Client: My target is a winged helix-turn-helix transcriptional regulator from an unclassified Clostridium.

Target: MEYGSMFNKNDYVILEMLIAEECNSPYKSLTKQFIIKQSGFSHVKVQQVLKSFLLVGFVKEGTKDGNNKTYYYTDKGKEHYMQVFEYSNEDIEILVENNKENENNN

Starting nanobody: QVQLVESGGGLVQAGGSLRLSCAASGRTFSRYPMGWFRQAPGKEREFVAAIGLTGGLTYYADSVKGRFTISRDNAKNTVYLQMNSLKPEDTAVYYCAAGRKPSGLYSEERYDYWGQGTQVTVSS

Predicted complex (target, then binder):
């Protein structure tokens, strides 16, 4: 599983938060301070994870809030999150879809 | 088809504690964003708490912050609501809910599956 080699579950909490808050544009974004407060992680942990997500393109910097940088998720980041967690849900949904027979596979 | 079964409700005196559990039945349901909602007699159902897929992202209604804690045990497909410092106004039927979408976790319309509820009664 790819996230187990690059990112751990706690790292994904930060990406999950951006997705849950619908922070998907430069004008819909969260400050590092908000992410620290809401996650309960240390500022060092949050800074490391955001730096890594910026590097791999899961997150981008948004419009500054005063002197504070903000962050939002990219389509790449959302797709990766959904792939990682949809894999677990997909196993469940495959079983559910099989119970619905093979009507449309949608 | 997903079934949610709440347990742990009951009668408790003000200042007391209860722990609610919500188990997903069957092998077809294991990981969804989960929420707790409640409905008091004569009132609309209201959001209480939610927890994301990671288990580390949590949300709380202002009225329960600091008193209630949501957690999940992914191995057991079970979500818990630890309720401390209970007040008479916490009296309600508590509903567990599961959704497929990762956003809007405090909105009941984002939840696709609901339990039948468990009664919590807090006496003064």
């Amino acid at each position: 599983m790819e996230y187990g080699s690059m990112f751990n579950k706690n790292d994904y909490v930060i990406l999950e938060m951006l997705i849950a808050e619908e922070c998907n544009s430069p004008y819909k974004s969260l400050t590092k301070q908000f992410i620290i407060k809401q996650s309960g992680f240390s500022h060092v942990k949050v800074q490391q994870v955001l730096k890594s997500f910026l590097l791999v393109g899961f997150v981008k910097e948004g419009t500054k809030d005063g002197n504070n940088k903000t962050y939002y998720y990219t389509d790449k980041g959302k797709e990766h999150y959904m792939q990682v967690f949809e894999y677990s849900n997909e196993d469940i949904e495959i079983l559910v879809e099989n119970n619905k027979e093979n009507e449309n596979n949608n | 088809q997903v079934q949610l079964v709440e347990s742990g409700g009951g009668l408790v005196q003000a200042g007391g504690s209860l722990r609610l559990s919500c188990a997903a039945s069957g092998r077809t349901f294991s990981r969804y964003p989960m929420g707790w909602f409640r409905q008091a007699p004569g009132k609309e159902r209201e959001f209480v708490a939610a927890i994301g897929l990671t288990g580390g992202l949590t949300y709380y209604a202002d009225s329960v912050k600091g008193r209630f804690t949501i957690s999940r045990d992914n191995a057991k497909n079970t979500v818990y609501l630890q309720m401390n410092s209970l007040k008479p106004e916490d009296t309600a039927v508590y509903y567990c809910a599961a959704g497929r979408k990762p956003s809007g976790l405090y909105s009941e319309e984002r939840y696709d599956y609901w339990g039948q509820g468990t009664q919590v009664t807090v006496s003064s």

How does the nanobody sit?

Consultant: Every structure and effect on binding here comes from computation, with nothing measured. In CDR2, Leu53 and Thr54 hydrogen-bond to target Glu16 and rest against Phe85, Leu57 covers target Glu16 and Met17, and Tyr59 hydrogen-bonds to target Glu21. In CDR3, Pro102 meets target Ile19 and Tyr81, while Ser103 and Arg110 engage target Glu22.

Client: What about Tyr32His in CDR1? The tyrosine has no stable target contact.

Consultant: It comes out ahead in the prediction and becomes the current lead. His32 has no stable contact either, so the effect may be indirect: Arg31 now reaches target Tyr87, Leu53 meets target Tyr81, and Gly104 forms a backbone hydrogen bond with target Ala20.

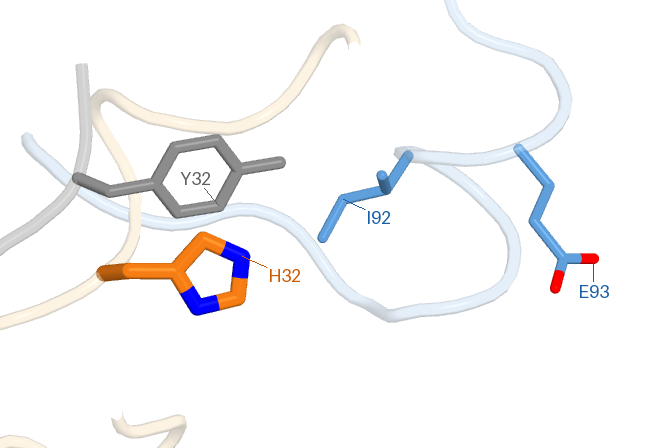
Tyr32His with target Ile92 and Glu93, showing the old side chain in gray, the new in orange and target residues in blue. Each close-up shows one of several predicted models, with close polar atoms joined by dashes; the text counts only contacts that most of the models share.

Client: And Leu53Pro with Pro102His? Leu53 touches target Glu16, Tyr81 and Phe85; Pro102 now touches target Ile19 and Met82.

Consultant: This candidate falls far behind, with no reliable predicted placement. Proline lacks a backbone NH and may disrupt the bond to target Glu16, but either substitution could be responsible.

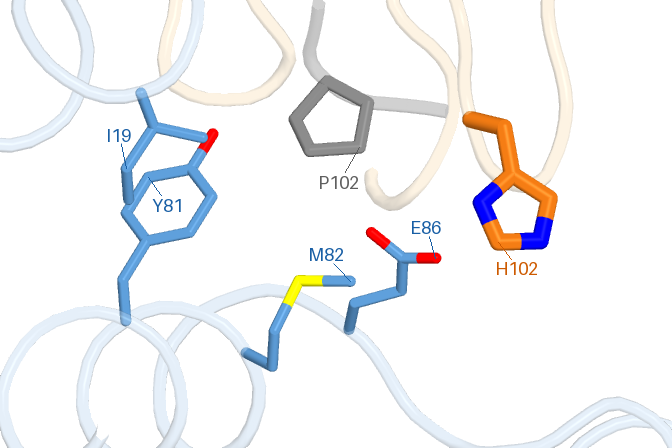
Pro102His overlaid on the earlier pose, with target Ile19, Tyr81 and Met82.

Client: Arg31Tyr with Ser103Phe? Arg31 lies against target Tyr87, and Ser103 touches target Ala20 and hydrogen-bonds to Glu22.

Consultant: The prediction puts it behind. Tyr31 contacts target Glu86, Tyr87 and Ile92. Phe103 keeps serine's neighbours but has no hydroxyl for the hydrogen bond, a loss that may outweigh the added packing.

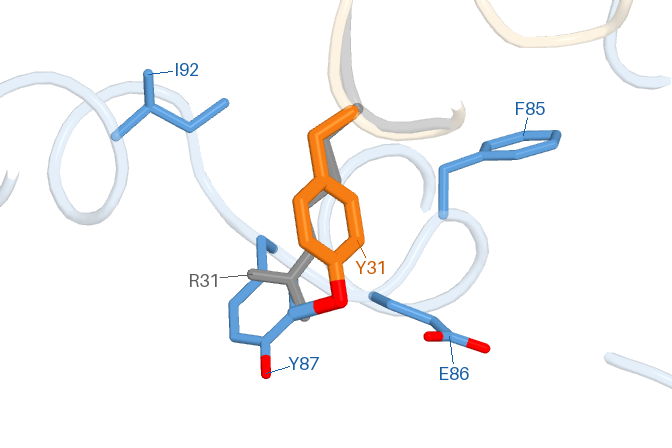
Arg31Tyr with target Glu86, Tyr87 and Ile92, the old binder overlaid on the new pose.

Client: Tyr59Arg? The tyrosine touches target Ala20 and Gln38 and hydrogen-bonds to Glu21.

Consultant: It comes out far behind. Arg59 forms a salt bridge with target Glu21, but the binder shifts and Ser103 loses its bond to target Glu22. Complementary charge apparently cannot replace the ring's fit.

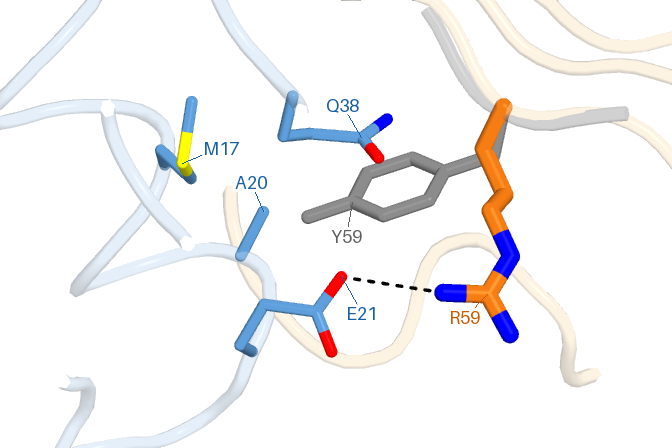
Tyr59Arg with target Ala20, Glu21 and Gln38.

Client: How about Thr28Ser with Pro102Glu? Thr28, in CDR1, has no regular partner, while Pro102 meets target Ile19 and Met82.

Consultant: Far behind in the prediction, without a dependable pose. A carboxylate probably suits that hydrophobic patch poorly, though the two substitutions are not separated.

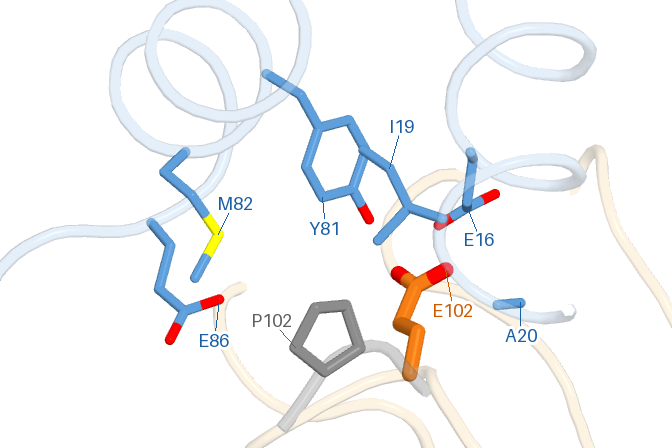
Pro102Glu overlaid on the earlier pose, with target Glu16, Ile19 and Met82.

Client: Leu53Phe with Tyr59Leu? Leu53 sits against target Tyr81 and Phe85, and Tyr59 against target Ala20, Glu21 and Gln38.

Consultant: This pair lands far behind, and no convincing complex emerges. Crowding at binder position 53 and the missing hydroxyl at 59 are both plausible causes.

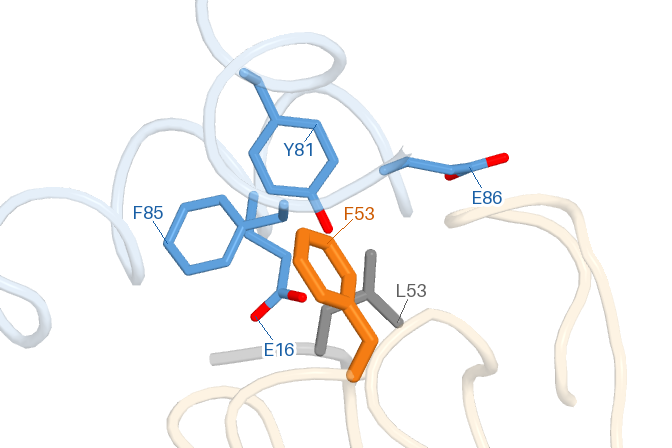
Leu53Phe overlaid on the earlier pose, with target Glu16, Tyr81 and Phe85.

Client: Pro102Leu with Tyr106Arg, both in CDR3? Pro102 contacts target Ile19 and Met82; Tyr106 only grazes target Glu21.

Consultant: The candidate comes out ahead, and both substitutions join the current lead. In a shifted pose, Leu102 touches target Glu16, Ile19, Ala20, Tyr81 and Tyr87, with a backbone hydrogen bond to the last. Arg31 trades target Tyr87 for a salt bridge with Glu86, while Ser103 and Gly104 loosen from target Ala20. Arg106 has no lasting contact, so leucine's broader packing is a likely but unisolated explanation.

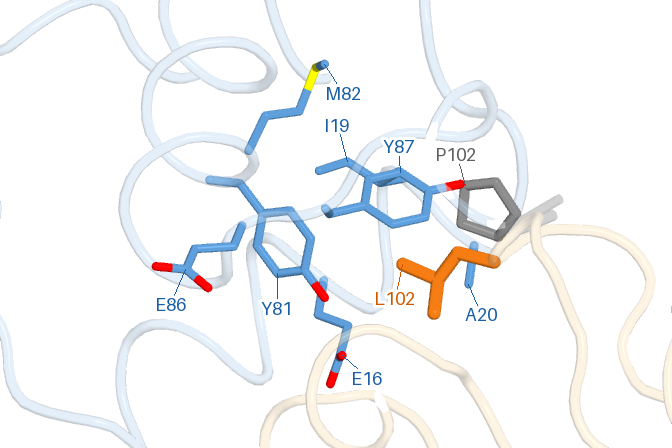
Pro102Leu with target Glu16, Ile19, Ala20, Tyr81 and Tyr87.

Client: Leu53Val with Gly104Ala? Leu53 now contacts target Tyr81, Phe85 and Tyr87, and Gly104 brushes target Ala20.

Consultant: That one falls behind in the prediction. Of those rings, Val53 keeps only target Phe85. The binder moves, gaining links that include Ala104's backbone bond to target Ala20, but losing Arg31's salt bridge and Leu102's backbone bond. Valine may be too short here.

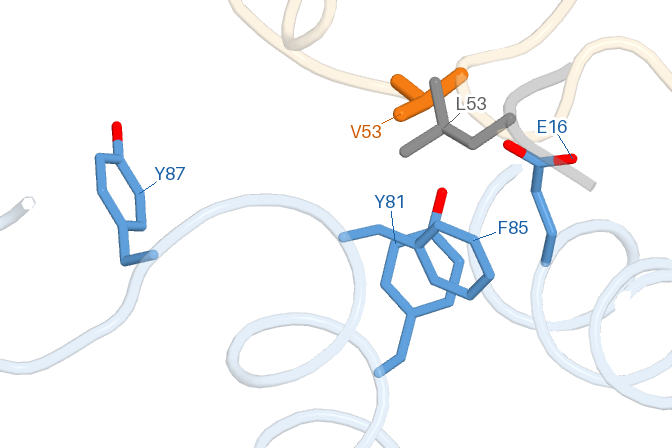
Leu53Val with target Tyr81, Phe85 and Tyr87.

Client: Leu102Ile with Asp112Tyr? Leu102 covers the patch around target Ile19, while Asp112, in CDR3, makes no consistent contact.

Consultant: The prediction places it ahead, making it the current lead. Ile102 keeps leucine's contacts except target Tyr81, Ser103 regains target Ala20, and Tyr112 finds no steady partner. These contacts do not clearly explain the gain.

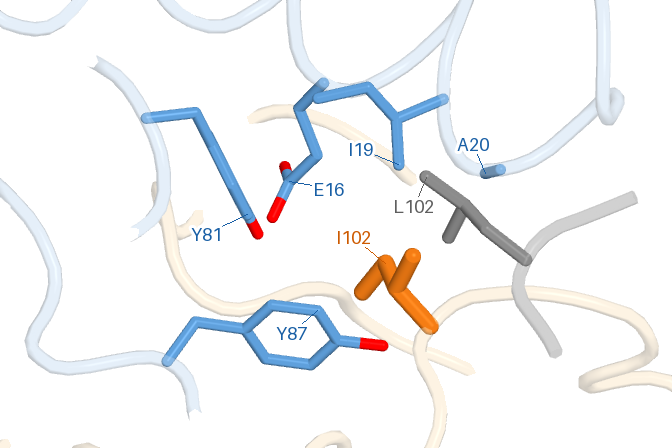
Leu102Ile with target Ile19, Ala20, Tyr81 and Tyr87.

Client: Arg100Glu? This CDR3 arginine only skims target Tyr87 and Ile94.

Consultant: It comes out far behind. Glu100 holds no stable contact, and the pose shifts, breaking Arg31's salt bridge and Ile102's backbone bond. Repulsion from this acidic stretch of the target is a possible reason.

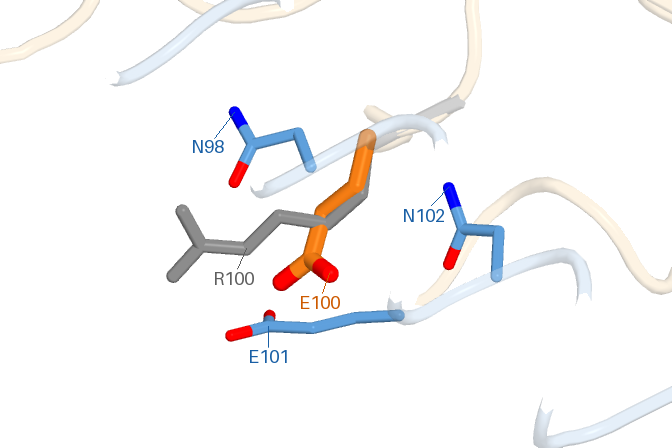
Arg100Glu with target Asn98, Glu101 and Asn102, the old binder overlaid on the new pose.

Client: What does Tyr59Leu do alone? In this lead the tyrosine hydrogen-bonds to target Glu21.

Consultant: It drops far behind, with no trustworthy placement. Leucine cannot make that bond; together with the arginine result, this suggests that both tyrosine's shape and its hydroxyl matter.

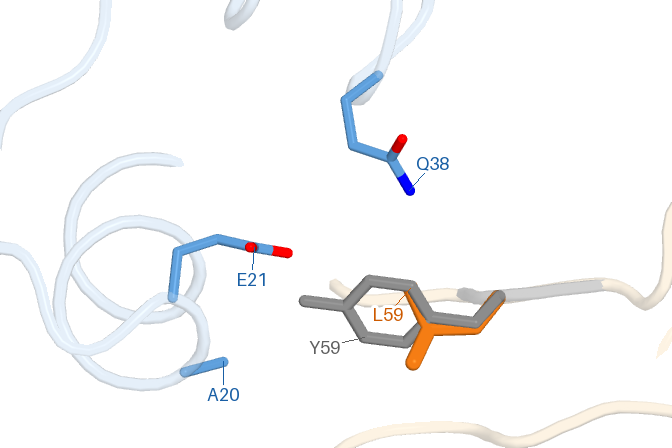
Tyr59Leu overlaid on the earlier pose, with target Ala20, Glu21 and Gln38.

Client: And Arg100Met, replacing that light touch on target Tyr87 and Ile94?

Consultant: It comes out about level, so the current lead keeps arginine. Met100 meets target Glu90, and Tyr112 reaches target Leu95. A positive charge seems dispensable here.

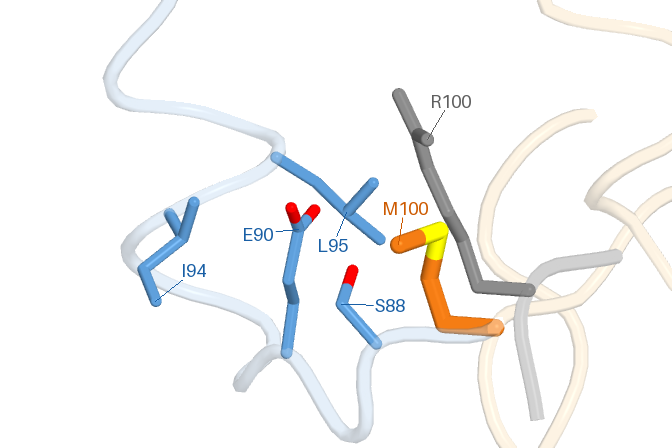
Arg100Met with target Glu90, Ile94 and Leu95.

Client: Arg31Glu with Tyr59Asp? Arg31 pairs with target Glu86, and Tyr59 with target Glu21.

Consultant: The prediction leaves it far behind and cannot place it reliably. Each substitution would set an acid opposite a target glutamate, so repulsion at either site could contribute.

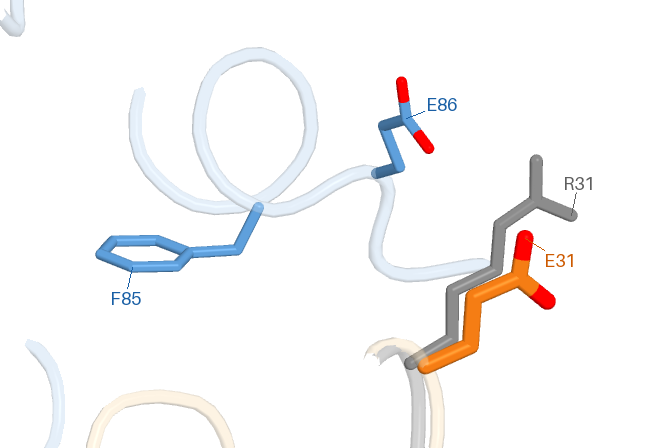
Arg31Glu overlaid on the earlier pose, with target Phe85 and Glu86.

Client: Leu53Tyr? The leucine sits among target Tyr81, Phe85 and Tyr87.

Consultant: This candidate ends up far behind, lacking a credible pose. Tyrosine is probably too bulky for the space between those rings.

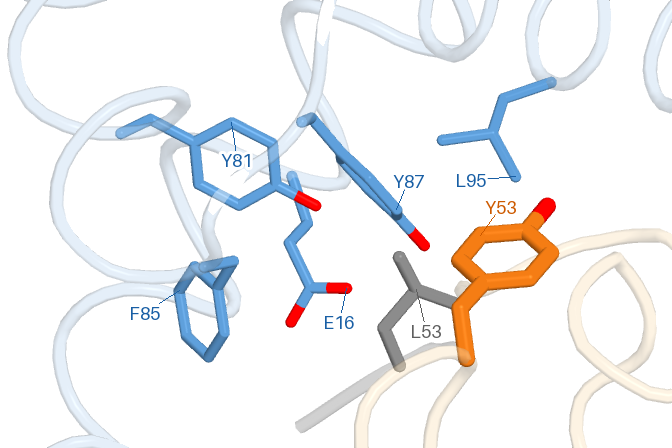
Leu53Tyr with target Tyr81, Phe85 and Tyr87.

Client: Gly56Val with Arg100Leu? Gly56, in CDR2, just reaches target Val13, as Arg100 does target Tyr87 and Ile94.

Consultant: Together they come out far behind. Val56 rests on target Val13 and Leu100 on target Tyr87, Ile92 and Leu95, but the binder shifts and Arg31 exchanges its salt bridge for hydrogen bonds to the target backbone. Either new side chain may pull the interface out of register.

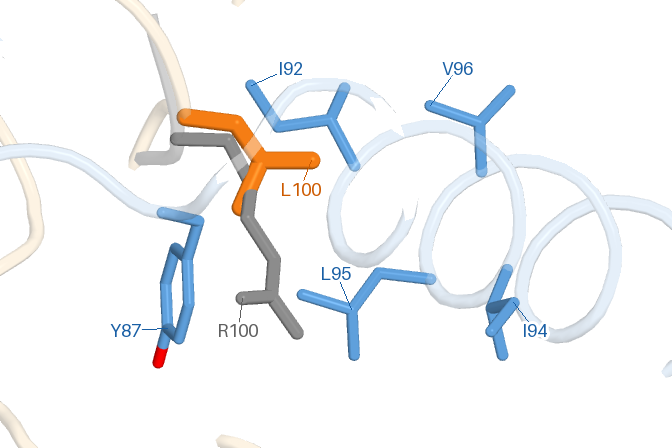
Arg100Leu with target Tyr87, Ile92 and Leu95.

Client: Leu53Phe by itself? Leu53 touches the target's aromatic cluster and bonds through its backbone to target Glu16.

Consultant: Far behind in the prediction. Phe53 keeps that bond but contacts target Glu86 instead of Tyr87. As the pose moves, Arg31's salt bridge goes and Ile102's backbone bond switches to target Glu86. The ring seems to fit only by disturbing its neighbours.

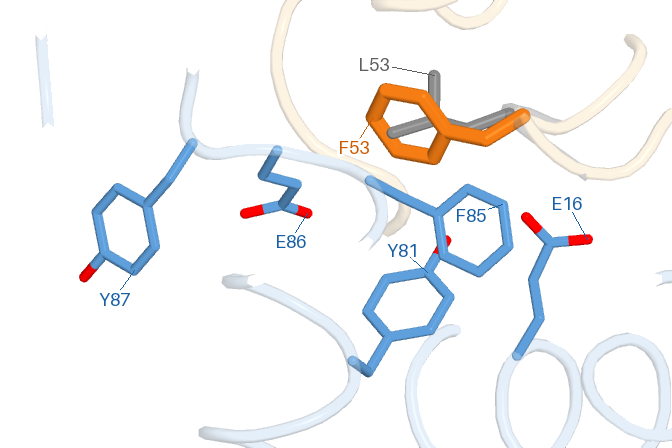
Leu53Phe with target Tyr81, Phe85, Glu86 and Tyr87.

Client: Leu57Val? Leu57 lies across target Glu16 and Met17.

Consultant: It comes out behind. Val57 keeps both partners, but the binder shifts: Tyr59 gains target Ala20 and Ile102 loses its packing against target Tyr87. Leucine's extra reach may help seat the binder.

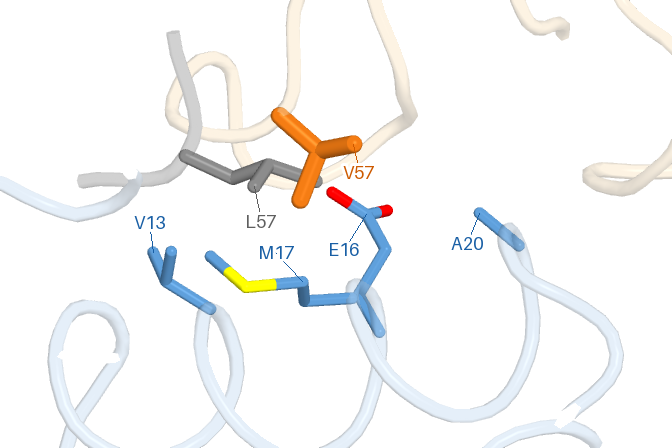
Leu57Val with target Glu16, Met17 and Ala20.

Client: Which design is best overall?

Consultant: The one carrying Tyr32His, Pro102Ile, Tyr106Arg and Asp112Tyr. It comes out far ahead of the start, with a confidently predicted interface.

Final sequence: QVQLVESGGGLVQAGGSLRLSCAASGRTFSRHPMGWFRQAPGKEREFVAAIGLTGGLTYYADSVKGRFTISRDNAKNTVYLQMNSLKPEDTAVYYCAAGRKISGLRSEERYYYWGQGTQVTVSS

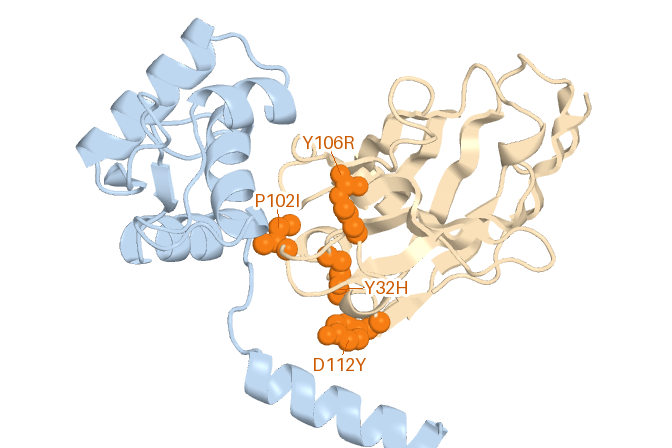
The final complex, with the target pale blue, the binder pale orange and side chains that differ from the start as orange spheres.

Client: What does this target want from a binder?

Consultant: The predictions favor well-sized aliphatic side chains bordered by partners for the target's glutamates. Binder position 53 prefers leucine against target Tyr81, Phe85 and Tyr87, and 57 prefers leucine to valine. At 102, isoleucine or leucine appears to suit target Ile19 and Ala20, although each arrives with a second substitution.

Among polar contacts, they favor keeping Tyr59 on target Glu21, Arg31 on target Glu86, Thr54 on target Glu16, Ser103 on target Glu22 and Thr58's backbone on target Gln38. They disfavor aromatic rings at binder position 53, replacing Tyr59, and glutamate at 100, and probably other acids facing this already acidic surface.